The target is an ArsR-type helix-turn-helix domain-containing protein from Pseudomonadota, or possibly one domain of it: MDKNTAVIVFESLASGVRLDIFRLLVRAAPAGCVAGQIATELQLPPTNLSFHLKALTQAGLLTVEQEGRYMRYRANTDLMFGLVDYLTAECCSGVACTPLPADPDPAA

The starting design is a 76-residue minibinder: PGKEEKMRRLRRVLEAFVALLVRMHKGGGFSADLAEFIVEFAVPHYGRKMRVPASEEEMERLKQELLEILRREMAQ

Co-folded model of the target and the binder:
């Protein structure tokens, strides 16, 4: 994950509403939710939800699939694992902050 | 290294990461809810990355201990 991607993810999840949406979709994995289910569960107006779903999808945090006339959203949890890696690499800026594990088992 | 040593190394890495999240939270613009959510991803991620042969129960216990530290430090 590069810096620009990490910033985009952070900015997207800084919103309490967007974090709630993403958390709901992580809980609903792998099936995800259609927009109406998200709006009902989170008690959000449809236009407000649509704005946030677009932002999360553009950030790469969600995927969307058309199911007839409905759109189904799913969480991209692999992106969150990449964010964790980015944070440990950037904030430690060296080996002292994150003790490197010994070469764990090259023979295996 | 054996299981005990790998668990100690894993805990040390994750405690450093928790300290980072506390600093980011206290610096502003980084909510407590987001910090907790990130820990939930970090614990299993580093367990796999460092090849720690911990049981699901051991990893869950570690996660809850780290979340407790995170919450306590953010509240200060």
């Amino acid at each position: 994950m590069d810096k620009n991607t990490a910033v985009i993810v952070f900015e997207s999840l800084a919103s309490g509403v967007r974090l709630d949406i993403f958390r709901l979709l992580v809980r609903a994995a792998p099936a995800g939710c259609v927009a109406g289910q998200i709006a009902t569960e989170l008690q959000l107006p449809p236009t407000n939800l649509s704005f946030h779903l677009k932002a999360l999808t553009q950030a790469g945090l969600l995927t969307v699939e058309q199911e007839g006339r409905y759109m189904r959203y799913r969480a991209n949890t692999d992106l969150m694992f990449g964010l964790v890696d980015y944070l440990t690499a950037e904030c430690c800026s060296g080996v002292a902050c994150t003790p490197l594990p010994a070469d764990p088992d090259p023979a295996a | 290294p054996g299981k005990e040593e790998k668990m100690r190394r894993l805990r040390r890495v994750l405690e450093a990461f928790v300290a980072l999240l506390v600093r980011m939270h206290k610096g502003g613009g980084f909510s407590a809810d987001l910090a907790e959510f990130i820990v939930e991803f970090a614990v299993p991620h580093y367990g796999r990355k460092m090849r720690v042969p911990a049981s699901e129960e051991e990893m869950e216990r570690l996660k809850q201990e780290l979340l407790e530290i995170l919450r306590r430090e953010m509240a200060q």

The site is a largely helical, hydrophobic surface of the target, with Phe10, Leu13, Leu19, Phe22 and Val26 from early in the chain and Met80, Phe81, Val84 and Leu87 from further along. Target Arg23, Asp85 and Thr88 add polar groups. The binder meets this surface with its first two helices and the loop between them. All structures and effects on binding described here are inferred by computation, not observed in experiments.

## Mutant 1: Phe41His

With Phe41His, in the binder's second helix, the modelled interface deteriorates. Phe41 nestles among target Val26, Thr77, Met80 and Phe81, whereas the histidine mutant cannot be placed reliably on the target. A smaller, more polar ring is probably a poor match for such greasy surroundings.

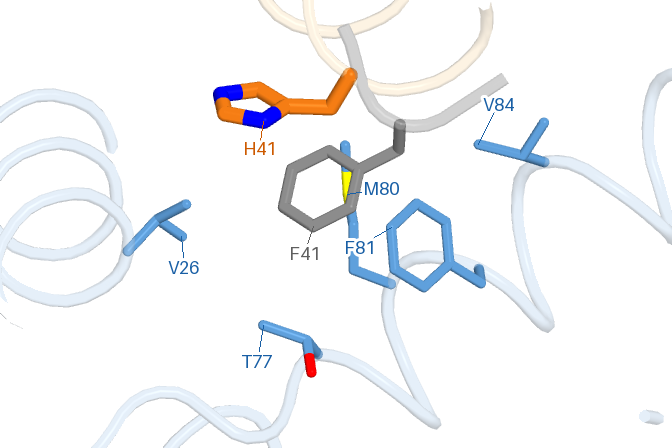
Phe41His, with the old side chain in gray, the new one in orange, and target Val26, Thr77, Met80, Phe81 and Val84 in blue. Dashes in these pictures mark polar contacts in a single prediction; a bond that most other predictions lack is treated as absent in the text.

## Mutant 2: Arg48Trp

Arg48Trp, further along the same helix, leaves the modelled interface about the same. The arginine only grazes target Phe81, and the tryptophan finds no consistent partner. A large hydrophobic side chain seems to offer little at this peripheral position, and the change is not kept.

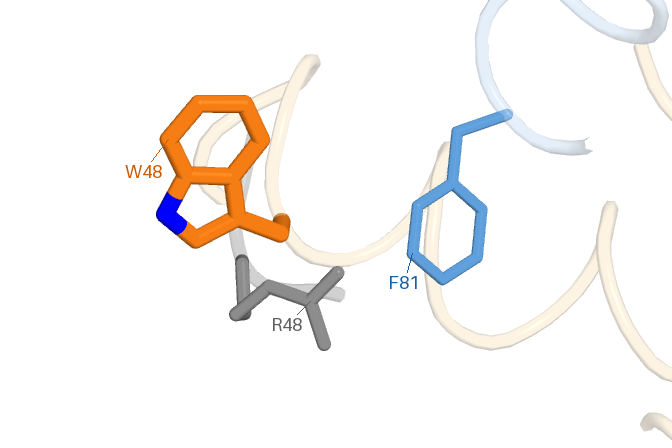
Arg48Trp beside target Phe81.

## Mutant 3: Asp33Pro

Asp33Pro, early in the second helix, makes no appreciable difference and is set aside. Asp33 has a hydrogen bond to target Arg23 involving the backbone. Proline lacks it and merely brushes target Leu19, while binder Leu34 loses its own contact with that leucine. Proline is often tolerated near the start of a helix, which may help here.

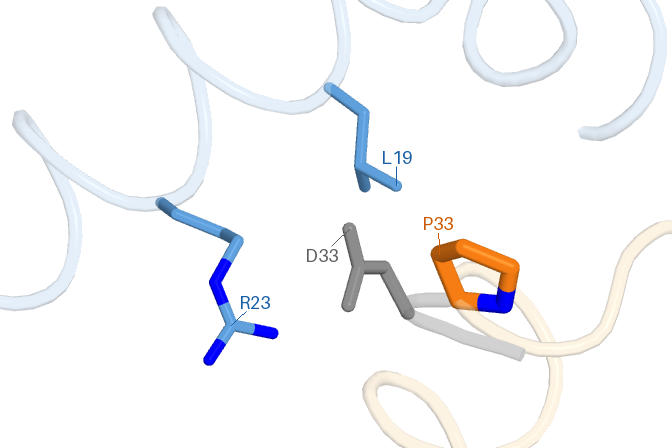
Asp33Pro with target Leu19 and Arg23.

## Mutant 4: Phe37Glu

The modelled interface deteriorates sharply with Phe37Glu. From the second helix, Phe37 lies against target Leu19, Phe22, Arg23 and Met80; with glutamate, no dependable arrangement of the complex emerges. A salt bridge to Arg23 might look possible, but the other neighbours are hydrophobic, and burying a charge among them is likely to be costly.

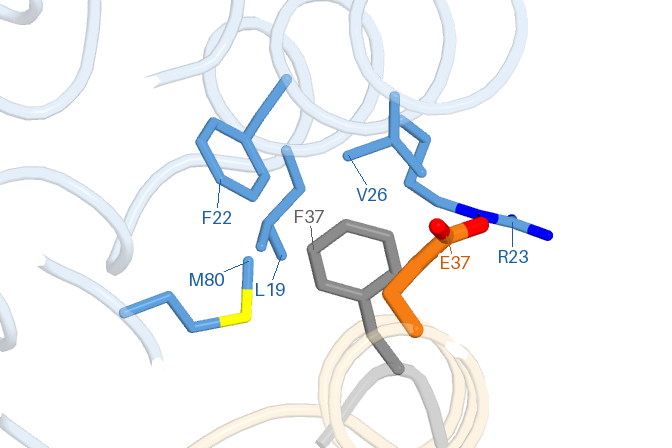
Phe37Glu among target Leu19, Phe22, Arg23, Val26 and Met80.

## Mutant 5: Ala42Phe

Ala42Phe, also in the second helix, makes the modelled interface deteriorate. Both side chains touch target Val84, but with phenylalanine, binder His45 stops packing against target Asp85 and binder Tyr46 loses its hydrogen bond to target Thr88. The ring may need more room than is available, displacing its neighbours.

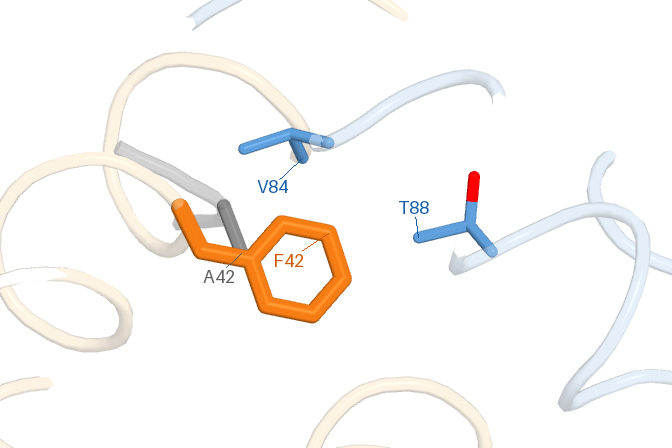
Ala42Phe next to target Val84 and Thr88.

## Mutant 6: Phe30Trp

After Phe30Trp, in the binder's connecting loop, the modelled interface is essentially unchanged. Tryptophan keeps the contact with target Phe10 and extends to target Leu87, and binder Arg9 picks up target Leu100. The added contacts bring no evident benefit, so phenylalanine stays.

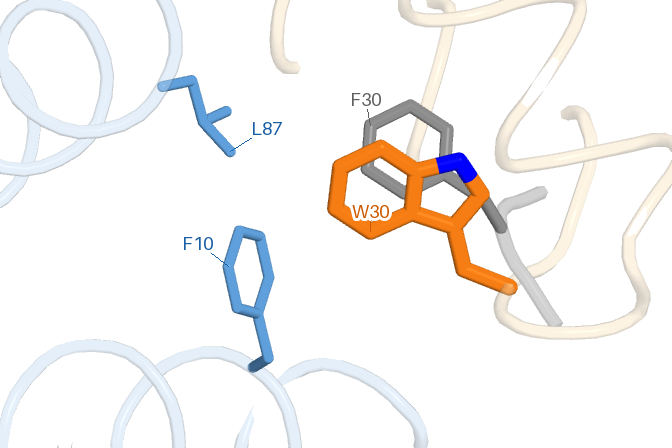
Phe30Trp with target Phe10 and Leu87.

## Mutant 7: Asp33Trp

The modelled interface deteriorates with Asp33Trp. Where aspartate has its backbone hydrogen bond with target Arg23, tryptophan leaves the binder's placement uncertain. Proline gives up that bond without penalty, so the bulk of the indole ring is a likelier cause than the missing bond.

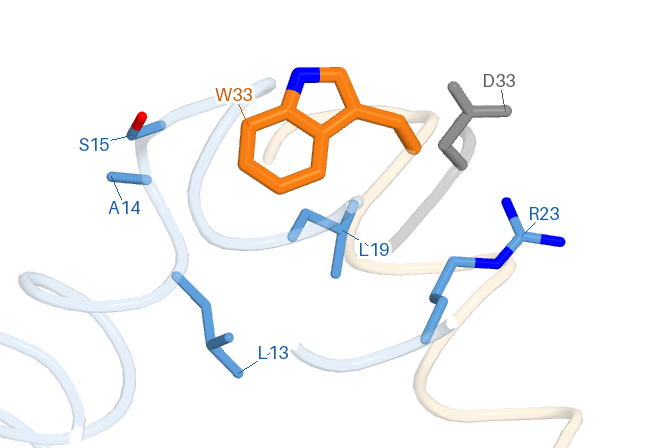
Asp33Trp near target Leu13, Ala14, Ser15, Leu19 and Arg23.

## Mutant 8: Leu34Gln

Leu34Gln, in the second helix, causes the modelled interface to deteriorate. Leucine sits in a hydrophobic cluster with target Phe10, Leu13 and Leu19, and the glutamine mutant has no trustworthy bound position. Glutamine is similar in size, but its amide needs hydrogen-bond partners that these side chains cannot supply, which probably explains the loss.

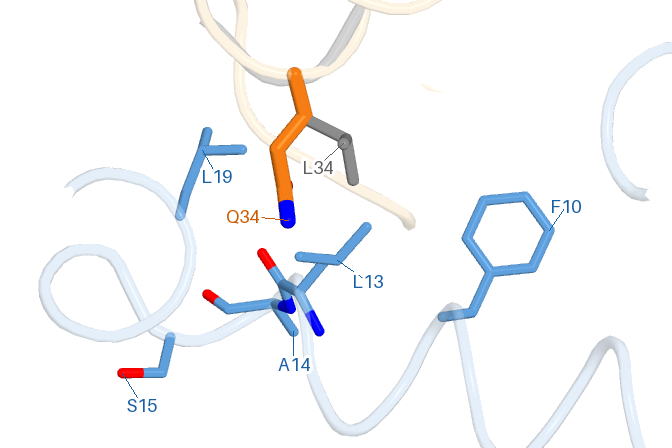
Leu34Gln laid onto the earlier design's pose, with target Phe10, Leu13, Ala14, Ser15 and Leu19.

## Mutant 9: Tyr46Leu

With Tyr46Leu, the modelled interface improves greatly, and this mutant replaces the starting design as the best design so far. In the second helix, Tyr46 rests on target Val84 and Thr88 and hydrogen-bonds to Thr88. Leucine keeps the packing and gives up the bond. The contacts alone do not explain so large a gain, though a compact aliphatic side chain may fit these short target residues more comfortably.

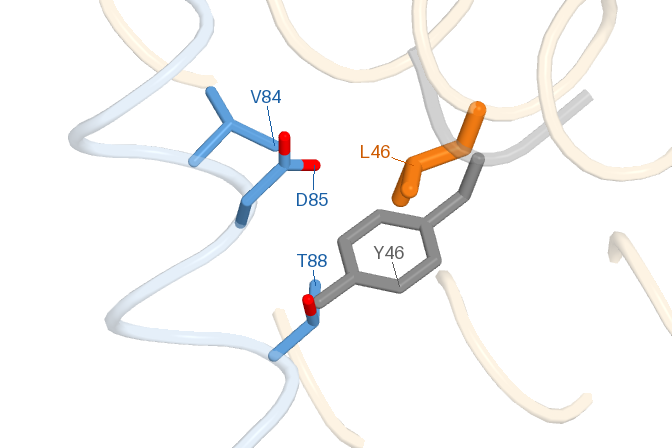
Tyr46Leu facing target Val84, Asp85 and Thr88.

## Mutant 10: Ile38Tyr

When Ile38Tyr is added to the design carrying Leu46, the modelled interface deteriorates severely. Ile38, in the second helix, touches target Leu87 in the starting design and target Phe10 in the best design so far. The tyrosine mutant cannot be positioned with confidence. Its long ring and polar hydroxyl are probably hard to accommodate in the hydrophobic middle of the site.

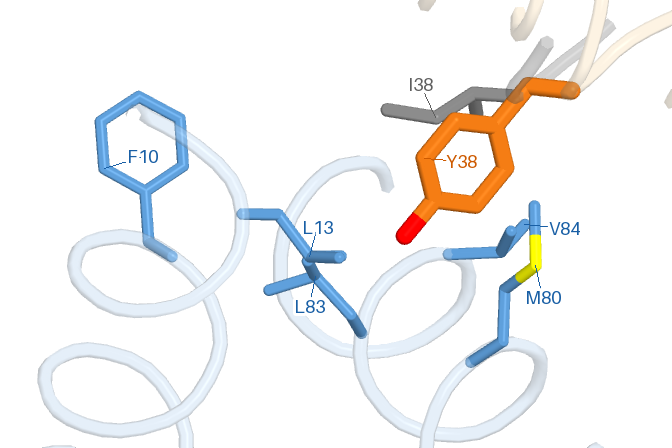
Ile38Tyr among target Phe10, Leu13, Met80, Leu83 and Val84.

## Mutant 11: Leu34Arg

Leu34Arg makes the modelled interface deteriorate steeply. In the best design so far, Leu34 contacts target Leu13 and Leu19; with arginine, the prediction settles on no convincing complex. As with glutamine, the likely problem is a polar group on a nonpolar patch, now with a full charge and extra length.

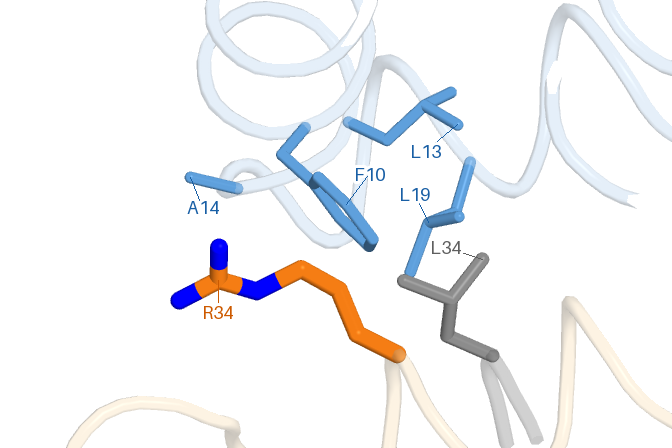
Leu34Arg with target Phe10, Leu13, Ala14 and Leu19.

## Mutant 12: Ala42Ile

The modelled interface deteriorates greatly with Ala42Ile. Isoleucine still meets target Val84, and binder Phe37 gains target Val26. In the binder's first helix, however, Phe17, Leu20 and Met24 lose their contacts with target Val84, Leu87 and Phe10, respectively. Taken with Ala42Phe, this suggests that extra bulk at position 42 keeps other parts of the binder from seating properly.

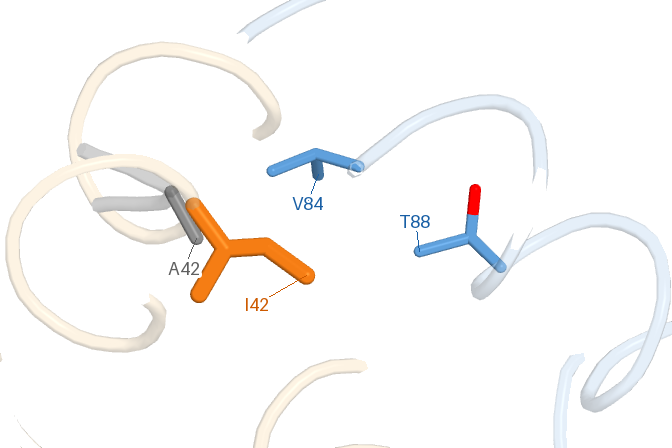
Ala42Ile beside target Val84 and Thr88.

## Mutant 13: His45Arg

With His45Arg, in the second helix, the modelled interface deteriorates. Histidine lies against target Phe81, Val84 and Asp85 and hydrogen-bonds to the aspartate. Arginine retains Phe81 and Val84 and forms a salt bridge with Asp85. Binder Phe37 gains target Val26, but binder Phe17 and Leu46 both lose target Val84. The new charge pair apparently does not make up for the disturbed packing.

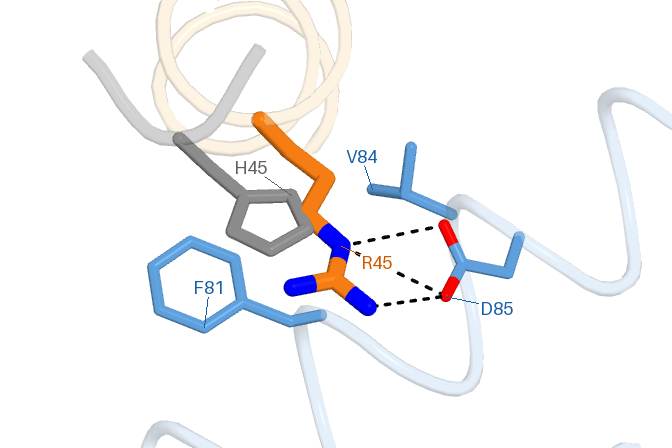
His45Arg with target Phe81, Val84 and Asp85.

## Mutant 14: Ala16Gly

Ala16Gly, in the first helix, leaves the modelled interface much as it is. Alanine and glycine each make only glancing contact with target Cys91, so the methyl group seems to contribute little. The change is not carried forward.

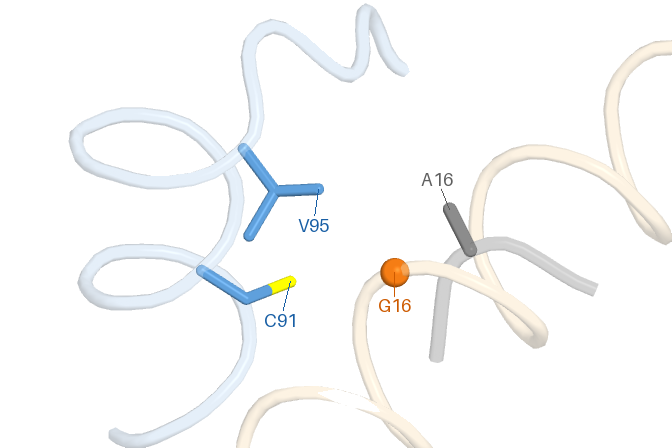
Ala16Gly near target Cys91 and Val95.

## Mutant 15: Leu34Phe

Under Leu34Phe, the modelled interface deteriorates. Phenylalanine keeps leucine's contacts with target Leu13 and Leu19 and adds target Phe10, but binder Phe17 comes away from target Val84. Alongside the glutamine and arginine results, this suggests that position 34 depends on leucine's size and shape as well as its hydrophobicity.

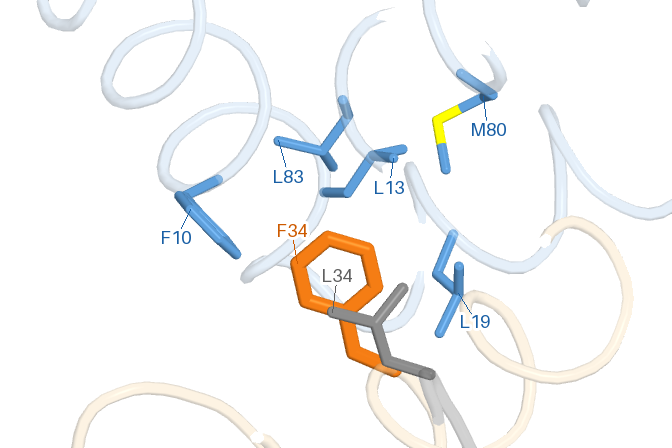
Leu34Phe among target Phe10, Leu13, Leu19, Met80 and Leu83.

## Mutant 16: Phe30Ile

The modelled interface improves with Phe30Ile, which joins Tyr46Leu in the best design so far. The loop residue still leans on target Phe10, and binder Leu34 now reaches that ring too, although binder Phe17 and Leu46 lose target Thr88. Since tryptophan makes no difference here, a smaller, branched side chain may allow a snugger fit around Phe10 than either aromatic does. The mixed contact changes leave that uncertain.

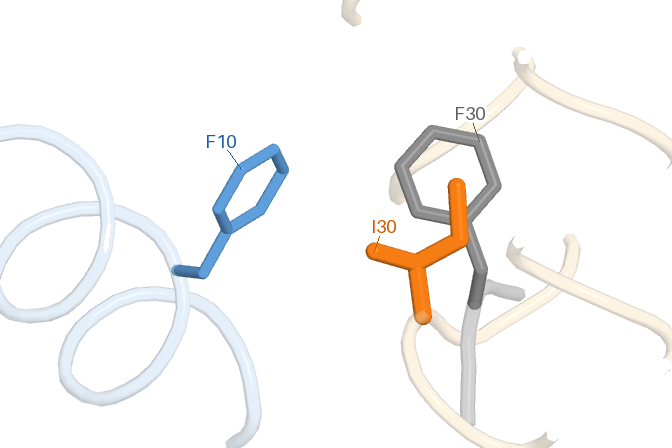
Phe30Ile against target Phe10.

## Mutant 17: Phe37Leu

Phe37Leu improves the modelled interface and is carried forward with Ile30 and Leu46. Leucine holds on to target Phe22, Arg23 and Met80 but lets go of target Leu19, which binder Asp33 now touches. Binder Phe17 regains target Thr88, while Asp33 comes near target Asp20, a potentially repulsive pairing. Set against the glutamate result, this suggests that position 37 needs a hydrophobic side chain but not an aromatic ring.

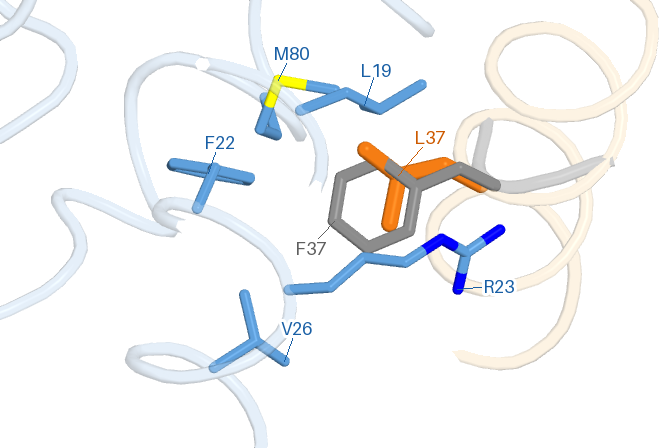
Phe37Leu with target Leu19, Phe22, Arg23, Val26 and Met80.

## Mutant 18: Met24Ile

With Met24Ile, in the first helix, the modelled interface holds about level, and methionine is retained. Met24 spans target Phe10 and Leu87, whereas the shorter isoleucine only skims Leu87. Binder Leu34 also loses target Phe10, and binder Ile38 loses target Leu87. The contacts do not explain why these losses cost so little.

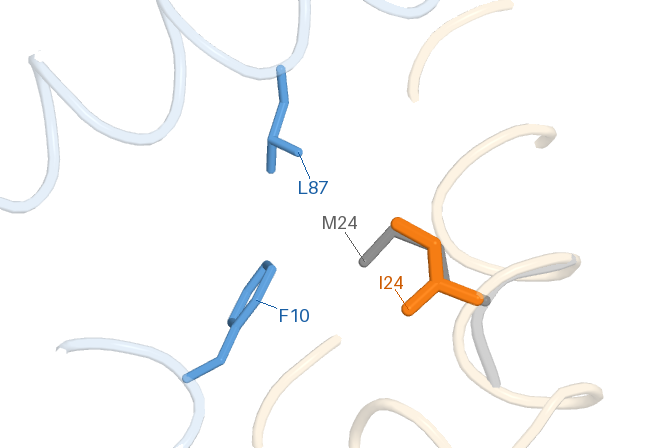
Met24Ile beside target Phe10 and Leu87.

## The resulting design

The best design overall carries Phe30Ile + Phe37Leu + Tyr46Leu. Its modelled interface is greatly improved over the starting one and is predicted with confidence.

Its sequence is: PGKEEKMRRLRRVLEAFVALLVRMHKGGGISADLAELIVEFAVPHLGRKMRVPASEEEMERLKQELLEILRREMAQ

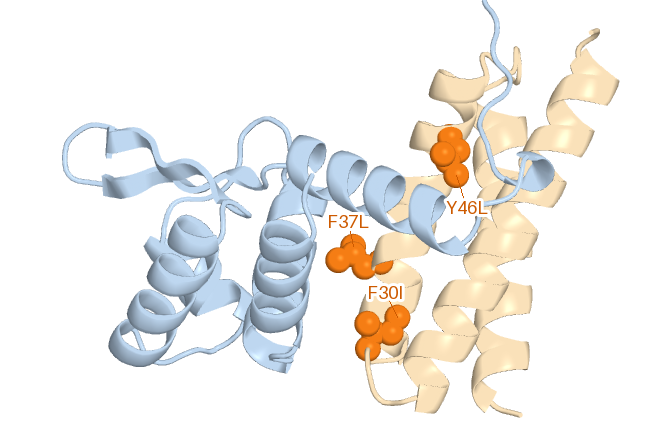
The whole final complex, with the target in pale blue, the binder in pale orange, and the side chains from Phe30Ile + Phe37Leu + Tyr46Leu as orange spheres.

## What this target wants from a binder

The predictions favor a hydrophobic face on the binder's second helix, with each side chain sized to its place. Leucine suits position 34, against target Phe10, Leu13 and Leu19, and position 37, against target Phe22, Arg23 and Met80. Ile38 ends up on target Leu83 and Leu87, while Phe41 fills the patch around target Val26, Met80 and Phe81. Over target Val84, the preference is for a small alanine at 42 and leucine at 46, the change that brings the largest predicted gain. In the loop, isoleucine at 30 is favored against target Phe10.

Binder Phe17, Leu20 and Met24 add packing from the first helix around target Leu87, though only Met24 is varied. Among the polar contacts, histidine is preferred to arginine at binder position 45, opposite target Asp85. The final model also has salt bridges from binder Lys49 to target Asp85 and from binder Asp33 and Glu40 to target Arg23, but no mutant isolates their value.

The predictions disfavor the polar or charged replacements tried at binder positions 34, 37 and 41, and the bulkier ones tried at 33, 34, 38 and 42. They are indifferent to the peripheral changes at 16 and 48. Overall, they favor compact nonpolar side chains that let the whole face settle onto the target, even at the price of an individual contact or hydrogen bond.